# Designing an antibody Fv against a TF-B3 domain-containing protein

The target is a TF-B3 domain-containing protein from Malvaceae.

Target sequence: MELCSKILKRTDVEVRLSFPTATMRKHFRLDQEGGKSVDFKVTDKYAKVWPFRLYTRNNGHPKPVLTKGWINFVKKNKLRVGDKVIFFVHENGDQLGIRVQRNIKLLGQEHWAEYM

Starting Fv, numbered sequentially along each chain: VH: QVQLQESGPGLVKPSETLSLTCTVSGGSISSDNNDWGWIRQPPGKGLEWIGSIFDLEFTFYNPSLKSRVTISVDTSKNQFSLKMNSMTAADTAVYYCARLLQEYYSDSGYRYTEDKEYWGQGTLVTVSS VL: QSALTQPPSVSGAPGQRVAISCTGSSAYIGPGKSVHWYQQLPRTAPKLLIYGKSNRPSGVPDRFSGSQSGTSASLVITGLQPEDEADYFCQSSLFILGLVVFGTGTKVTVL

Predicted complex (target, then binder):
């Protein structure tokens, strides 16, 4: 089950991932702990585990970001602006996966190809 | 091949901080995808996971103990450590360090690290005035 | 108020079959939350006995078997031997948040 996806912008590749708030807040129950960090794990398609830190701000509109672990993931997997990152829950219900798709042009049409 | 050894004081006074160290030999603590954990067992009772450190930096704690526990790593000594504040008599237990079993999903289904799971022999910590 | 509940004790004569249950809520046992089993001989550290519901590590006799259905898991020992007298713990993990939970433990007595 897909939780969310995002097409990476420059800030997402260089600094941190700005995380879609509605779905991920509900899944992790983050709206219970404003101004808090939650560490969590995801698996990629190669069975490698990637730990991330999700941070929510104290005041005003709580928009969570992935702060720790994200740029390491970007660098080691050579992600770039325009890649689509997909977070999903495996059919088991309690394991989180990450996939990356890259836009390619095939026969004059744009396609999302599985990158990782 | 990998061996784990707990070290630290056997006696701690109430309200003070416990510090334990686990020395890893026969392998490197810096290897990827390892979950280095602390587990305790009060005499005659069950096992309680205290917490773990994953990938050297990411810590996960038992919610009931989280407020008084810190786990850290010293890669130069190939060690990881437990600090537990505000000790009471209820914290008297055998303390184990371990490289814990991992379960994760892959392209070929569920994967496990059963060949890397290993426990230290444990060290008794008594909290007494 | 353990999240994984086991009977405190079970017993059997040599050669008999014993079964140990491990029950929890769907938060702890279910799809993606496989149950593992540990054997703890007296005065020793726990040893992995069964992983991923039903798999045996190398060196574990085939008289030990595990199963899992719904929110319950079971460890079965057939052909019970005197050396099987030990404490047995089930365990599950909440992968996303990295949490580890042990069952309440079961003492197996060989009569």
């Amino acid at each position: 089950m897909e939780l969310c996806s995002k097409i990476l912008k420059r800030t997402d590749v260089e600094v941190r991932l700005s995380f879609p708030t509605a779905t991920m807040r509900k899944h992790f129950r983050l709206d219970q702990e404003g101004g808090k960090s939650v560490d969590f794990k995801v698996t990629d398609k190669y069975a490698k585990v990637w730990p991330f830190r999700l941070y929510t701000r104290n005041n005003g509109h709580p928009k969570p970001v992935l702060t720790k672990g994200w740029i390491n993931f970007v660098k080691k997997n050579k992600l770039r602006v325009g890649d689509k990152v997909i977070f999903f829950v495996h059919e088991n219900g309690d394991q989180l996966g990450i996939r990356v798709q890259r836009n390619i042009k095939l026969l004059g049409q744009e396609h999302w190809a599985e990158y990782m | 091949q990998v061996q784990l050894q707990e070290s630290g004081p056997g006696l701690v006074k109430p309200s003070e901080t416990l510090s334990l160290t686990c020395t890893v030999s026969g392998g490197s603590i810096s290897s990827d995808n390892n979950d280095w954990g602390w587990i305790r067992q009060p005499p005659g009772k069950g096992l309680e996971w205290i917490g773990s450190i994953f990938d050297l930096e990411f810590t996960f704690y038992n919610p009931s103990l989280k407020s008084r526990v810190t786990i850290s790593v010293d890669t130069s000594k190939n060690q990881f450590s437990l600090k537990m504040n505000s000790m009471t008599a209820a914290d008297t237990a055998v303390y184990y360090c371990a490289r814990l079993l991992q379960e994760y999903y892959s392209d070929s289904g569920y994967r496990y690290t059963e060949d890397k799971e290993y426990w230290g022999q444990g060290t008794l910590v008594t909290v007494s005035s | 108020q353990s999240a994984l509940t086991q009977p405190p004790s079970v017993s059997g004569a040599p050669g008999q079959r014993v079964a140990i249950s491990c029950t929890g809520s769907s938060a702890y046992i279910g799809p993606g939350k496989s149950v593992h089993w540990y054997q703890q001989l007296p005065r020793t550290a726990p040893k992995l006995l069964i992983y991923g519901k039903s798999n045996r590590p190398s060196g574990v006799p085939d008289r030990f078997s595990g199963s899992q259905s719904g929110t319950s898991a079971s460890l079965v020992i057939t052909g019970l031997q005197p050396e099987d007298e030990a404490d047995y713990f089930c365990q599950s993990s909440l992968f996303i948040l990295g949490l580890v939970v042990f069952g309440t433990g079961t003492k197996v007595t060989v009569l």

Every structure and binding outcome here comes from prediction, not measurement.

## The light-chain loops and their surroundings

Round 1. Heavy-chain E57 forms a salt bridge with target K68, heavy-chain F60 rests on target D39 and K41, and light-chain F95 lies against target K41, V42, T43, V49 and Q95. What happens with heavy-chain E57Y + F60L and light-chain F95L?

Result: Predicted affinity decreases sharply, and the starting design remains the incumbent. The complex cannot be modelled reliably, so no contacts explain the loss.

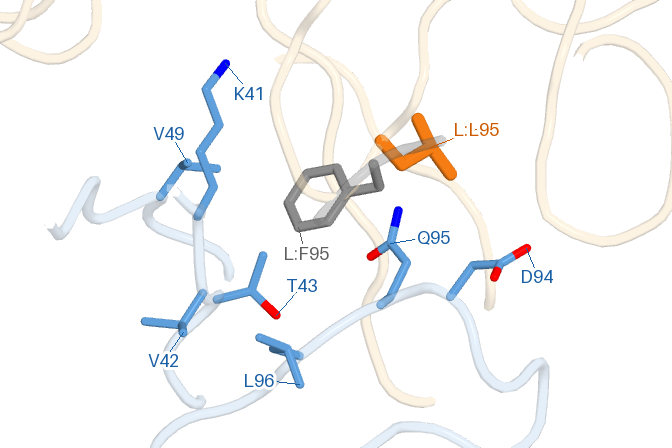
Light-chain F95L, with the old side chain gray, the new one orange, and target residues including K41, V49 and Q95 blue. Throughout, dashed lines are the polar contacts of just the one model drawn; the text goes by what most predictions agree on, which may be fewer bonds.

Round 2. Light-chain I96 touches target F28, D94, Q95 and L96 and shares a backbone hydrogen bond with target K41. What does I96K do?

Result: It is predicted to stabilize the complex and joins the incumbent. Lysine keeps the backbone bond and adds a hydrogen bond to target H27, while the light-chain G32 backbone gains one to target N92. Lysine probably fits because its carbon stem still packs while its amino group reaches a polar partner.

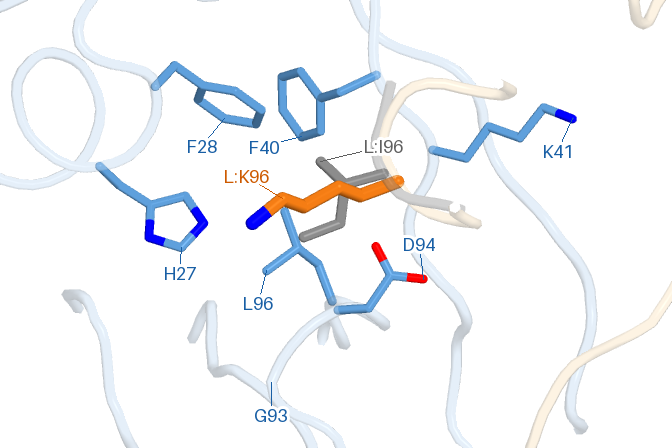
Light-chain I96K among target H27, F28, K41 and D94.

Round 3. Heavy-chain D107 pairs with target R99, light-chain G32 bonds to target N92, and light-chain F95 covers the patch around target V42. How does heavy-chain D107E with light-chain G32P + F95S fare?

Result: The combination is predicted to be deleterious. Heavy-chain E107 loses the salt bridge and sits near the like charge of target E114. Light-chain P32 touches target N92 without the hydrogen bond, and light-chain S95 reaches only target Q95. Any of these could contribute.

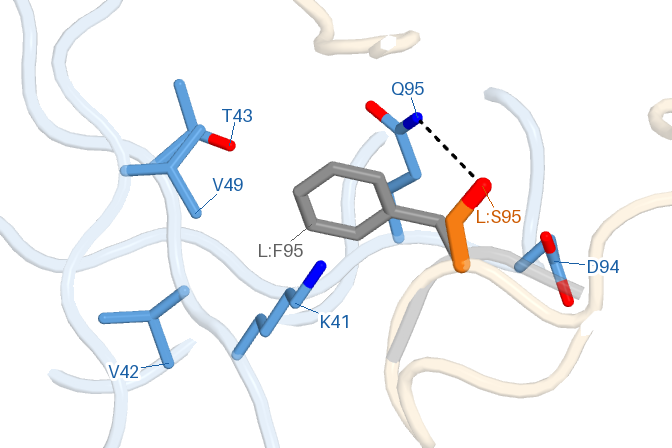
Light-chain F95S beside target K41, V42, V49 and Q95.

Round 4. Light-chain K96 hydrogen-bonds to target H27 and touches target D94 and L96. What follows from K96R?

Result: Predicted affinity decreases, so lysine stays. Arginine forms a salt bridge with target D94 but loses H27, and light-chain F95 slips off target V42. Positive charge alone seems insufficient, and the broader guanidinium group may fit less well.

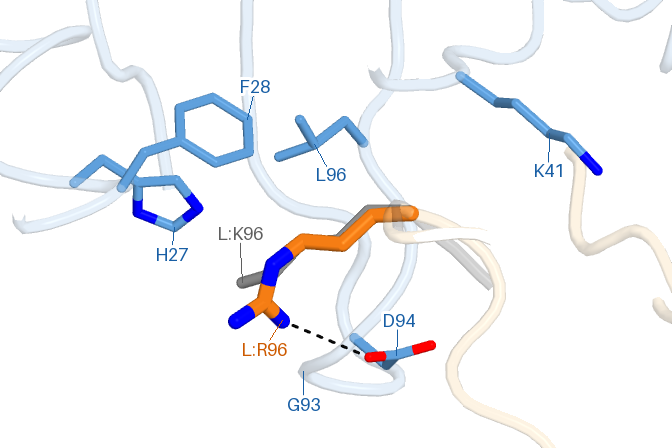
Light-chain K96R near target H27, D94 and L96.

Round 5. Light-chain G32 and K96 hydrogen-bond to target N92 and H27, respectively. What is the effect of G32R + K96I?

Result: The pair is predicted to destabilize the complex greatly. Light-chain R32 lies against target E91 and N92, and light-chain I96 resumes its original packing, but both hydrogen bonds disappear. Reversing round 2 probably explains part of the loss, with the arginine's share unknown.

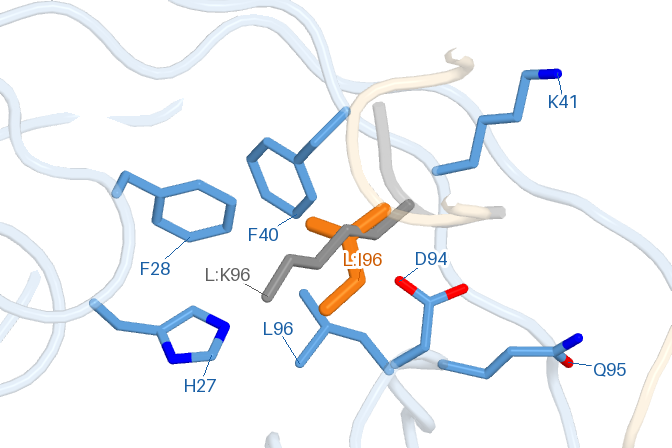
Light-chain K96I among target H27, F28, D94 and Q95.

## Around target K41 and D94

Round 6. Heavy-chain Q102 grazes target K41 and V49, and light-chain P31 just reaches target N92. What comes of heavy-chain Q102D with light-chain P31T?

Result: Together they are predicted to be deleterious. Heavy-chain D102 gains a salt bridge with target K41, light-chain T31 stays marginal, and light-chain F95 loses target V42. The new ion pair may not repay the cost of burying a charge.

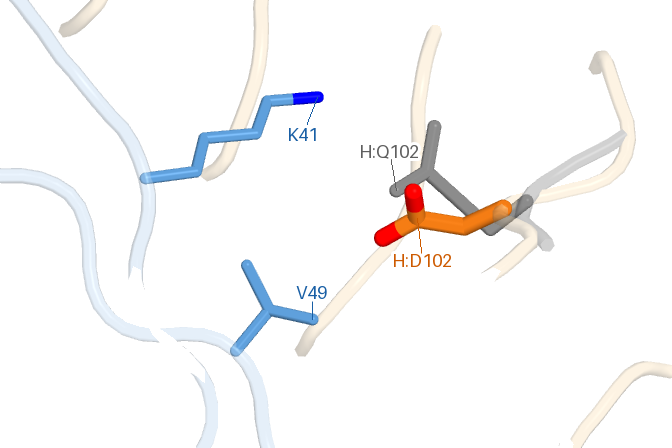
Heavy-chain Q102D with target K41 and V49.

Round 7. Heavy-chain D35 lightly brushes target K41, part of the patch under light-chain F95. How does the complex respond to heavy-chain D35Q with light-chain F95I?

Result: Its predicted affinity decreases. Heavy-chain Q35 remains peripheral, light-chain I95 retains only target Q95, and light-chain G32 loses its bond to target N92. The shorter, branched isoleucine probably cannot span the surface that the ring covers.

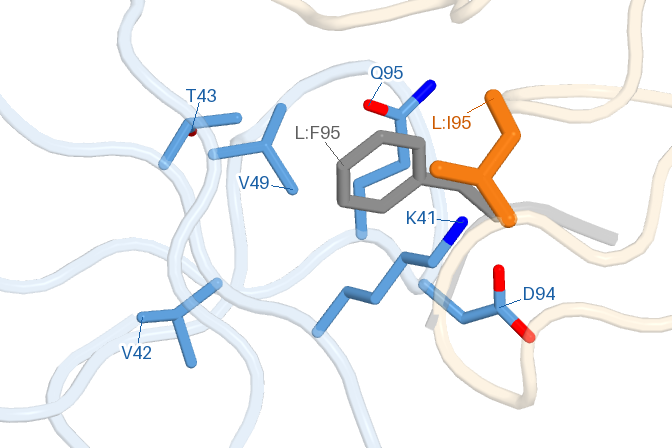
Light-chain F95I beside target V42, T43, V49 and Q95.

Round 8. Light-chain L94 makes only glancing contact with target D94. What does L94Q change?

Result: The mutation is predicted to be neutral and is not kept. Glutamine finds no lasting partner. Nearby light-chain contacts with target N92 and D94 drop away while heavy-chain Y105 gains one with target N92, so the shifts may offset each other.

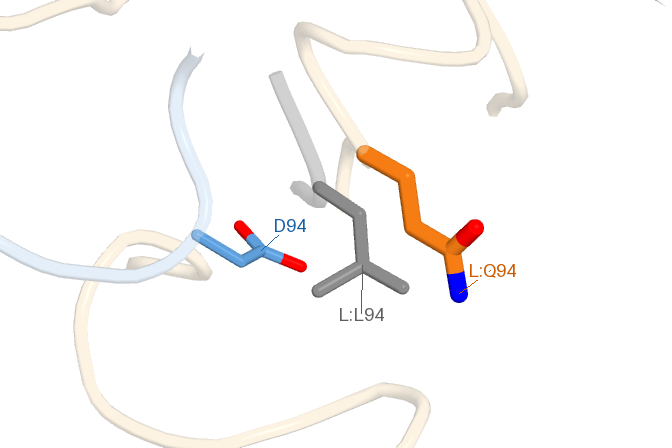
Light-chain L94Q near target D94.

## The heavy-chain loops and the target's strands

Round 9. Heavy-chain E57 touches target K68, heavy-chain Y104 lies on target T43, A47 and V49 and bonds to the A47 backbone, and heavy-chain E117 has no stable target contact. What about E57R + Y104M + E117D?

Result: Predicted affinity increases, and all three enter the incumbent. Heavy-chain R57 keeps a backbone hydrogen bond to target K68, heavy-chain M104 retains target A47 and V49, and heavy-chain D117 remains unengaged. Heavy-chain F58 now also reaches target G69. These contacts do not clearly explain the gain, and no single mutation can be credited.

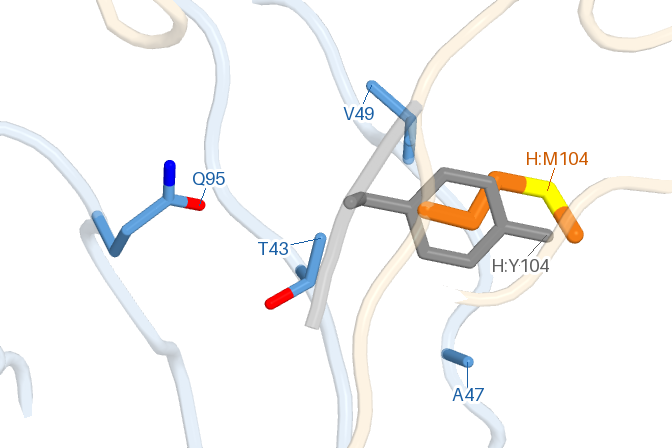
Heavy-chain Y104M beside target T43, A47 and V49.

Round 10. Heavy-chain Y105 rests on target H90 and Q95, and light-chain F95 still covers its patch around target V42. What happens when heavy-chain Y105F removes a hydroxyl and light-chain F95Y adds one?

Result: The exchange is predicted to destabilize the complex. Heavy-chain F105 keeps its contacts, but light-chain Y95 packs only against target Q95, and heavy-chain D32 loses its salt bridge with target K48. The added hydroxyl is the likelier cause, perhaps displacing the ring from a snug site.

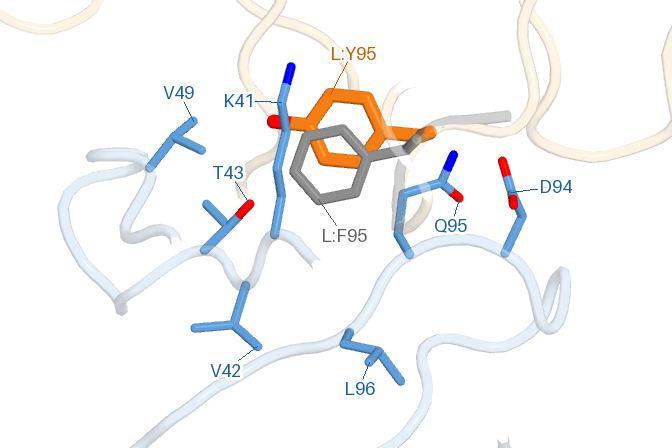
Light-chain F95Y among target K41, V42, V49 and Q95.

Round 11. Heavy-chain F58 spreads across target D39, P51, F52, K68 and G69, while light-chain G98 skims target K41. How does heavy-chain F58T with light-chain G98Q perform?

Result: The pair is predicted to be strongly deleterious. Heavy-chain T58 keeps only target D39 and P51. Light-chain Q98 gains a hydrogen bond to target K41, but light-chain K96 stops packing against target D94. Lost aromatic coverage probably outweighs the new bond.

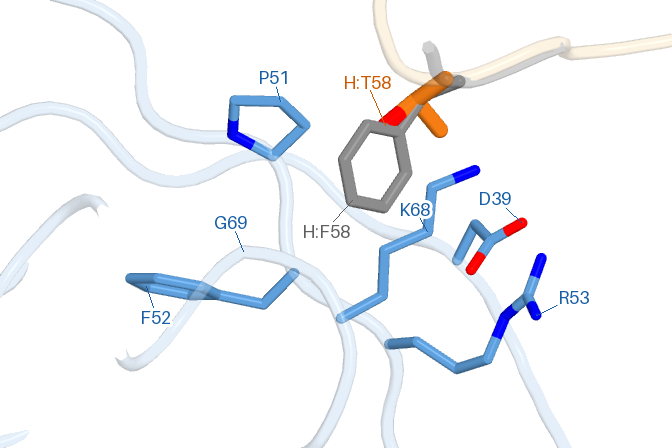
Heavy-chain F58T with target D39, P51, F52 and K68.

Round 12. Heavy-chain E103 has no lasting target partner, and heavy-chain S106 only brushes target A47. What follows from E103D + S106P?

Result: The pair is predicted to be beneficial and is carried forward. Heavy-chain P106 nestles against target T43, K45 and A47, with a backbone hydrogen bond to target R99. Heavy-chain D103 grazes target V49, and light-chain F95 loses target T43. Proline may add packing and stiffen the loop, though its effect is not isolated.

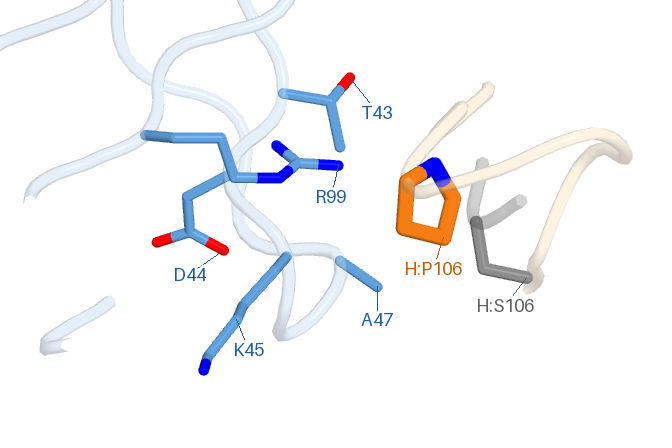
Heavy-chain S106P among target T43, K45, A47 and R99.

Round 13. Heavy-chain P106 holds those contacts, heavy-chain R111 touches target A47, and light-chain K96 hydrogen-bonds to target H27, K41, G93 and D94. What do heavy-chain P106W + R111Q and light-chain K96Y do?

Result: Predicted affinity decreases steeply. Heavy-chain W106 reaches target D44, F88 and H90 but gives up A47 and R99, while heavy-chain Q111 still touches target A47. Light-chain Y96 keeps its packing but bonds only to target K41. Extra aromatic bulk apparently cannot replace the lost hydrogen bonds.

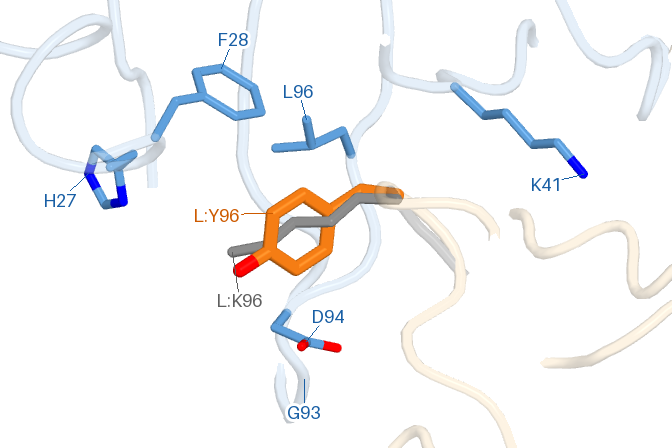
Light-chain K96Y near target H27, F28, G93 and D94.

Round 14. Heavy-chain D32 forms a salt bridge with target K48. What is the effect of D32K?

Result: It is predicted to destabilize the complex, so aspartate stays. The new lysine sits close to target K48, probably turning attraction into repulsion, and heavy-chain M104 loses target V49.

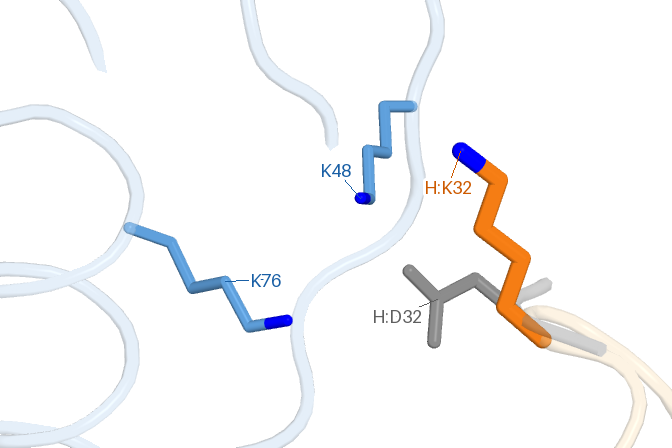
Heavy-chain D32K with target K48 and K76.

## The whole interface

The best design is the incumbent from round 12, with predicted affinity far above that of the start and a confidently modelled interface. It carries heavy-chain E57R + E103D + Y104M + S106P + E117D and light-chain I96K.

Final sequence: VH: QVQLQESGPGLVKPSETLSLTCTVSGGSISSDNNDWGWIRQPPGKGLEWIGSIFDLRFTFYNPSLKSRVTISVDTSKNQFSLKMNSMTAADTAVYYCARLLQDMYPDSGYRYTEDKDYWGQGTLVTVSS VL: QSALTQPPSVSGAPGQRVAISCTGSSAYIGPGKSVHWYQQLPRTAPKLLIYGKSNRPSGVPDRFSGSQSGTSASLVITGLQPEDEADYFCQSSLFKLGLVVFGTGTKVTVL

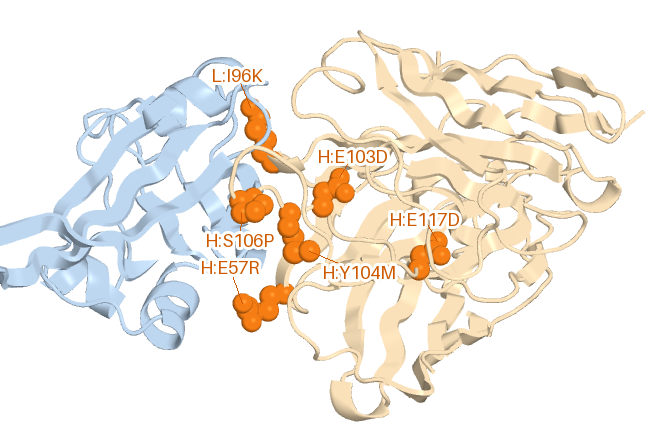
The final complex, with the target pale blue, the binder pale orange, and side chains that differ from the start as orange spheres.

What does this target want from a binder?

On the light chain, the predictions favor phenylalanine at 95, spanning target K41, V42, V49 and Q95. Every design that replaces it fares worse, although each carries other mutations too. At light-chain 96 they favor lysine, the only residue tried there that hydrogen-bonds to target H27.

On the heavy chain, they favor an acid at 32 facing target K48. Less certainly, since the mutations come in groups, they favor an aromatic ring at 58 over target P51 and F52, proline at 106 against target T43 and A47, and aspartate at 107 paired with target R99.

The predictions argue against placing like charges together, shrinking the broadly packed phenylalanines, or trading hydrogen bonds for bulk. They also discourage adding a salt bridge when it comes at the expense of neighbouring packing.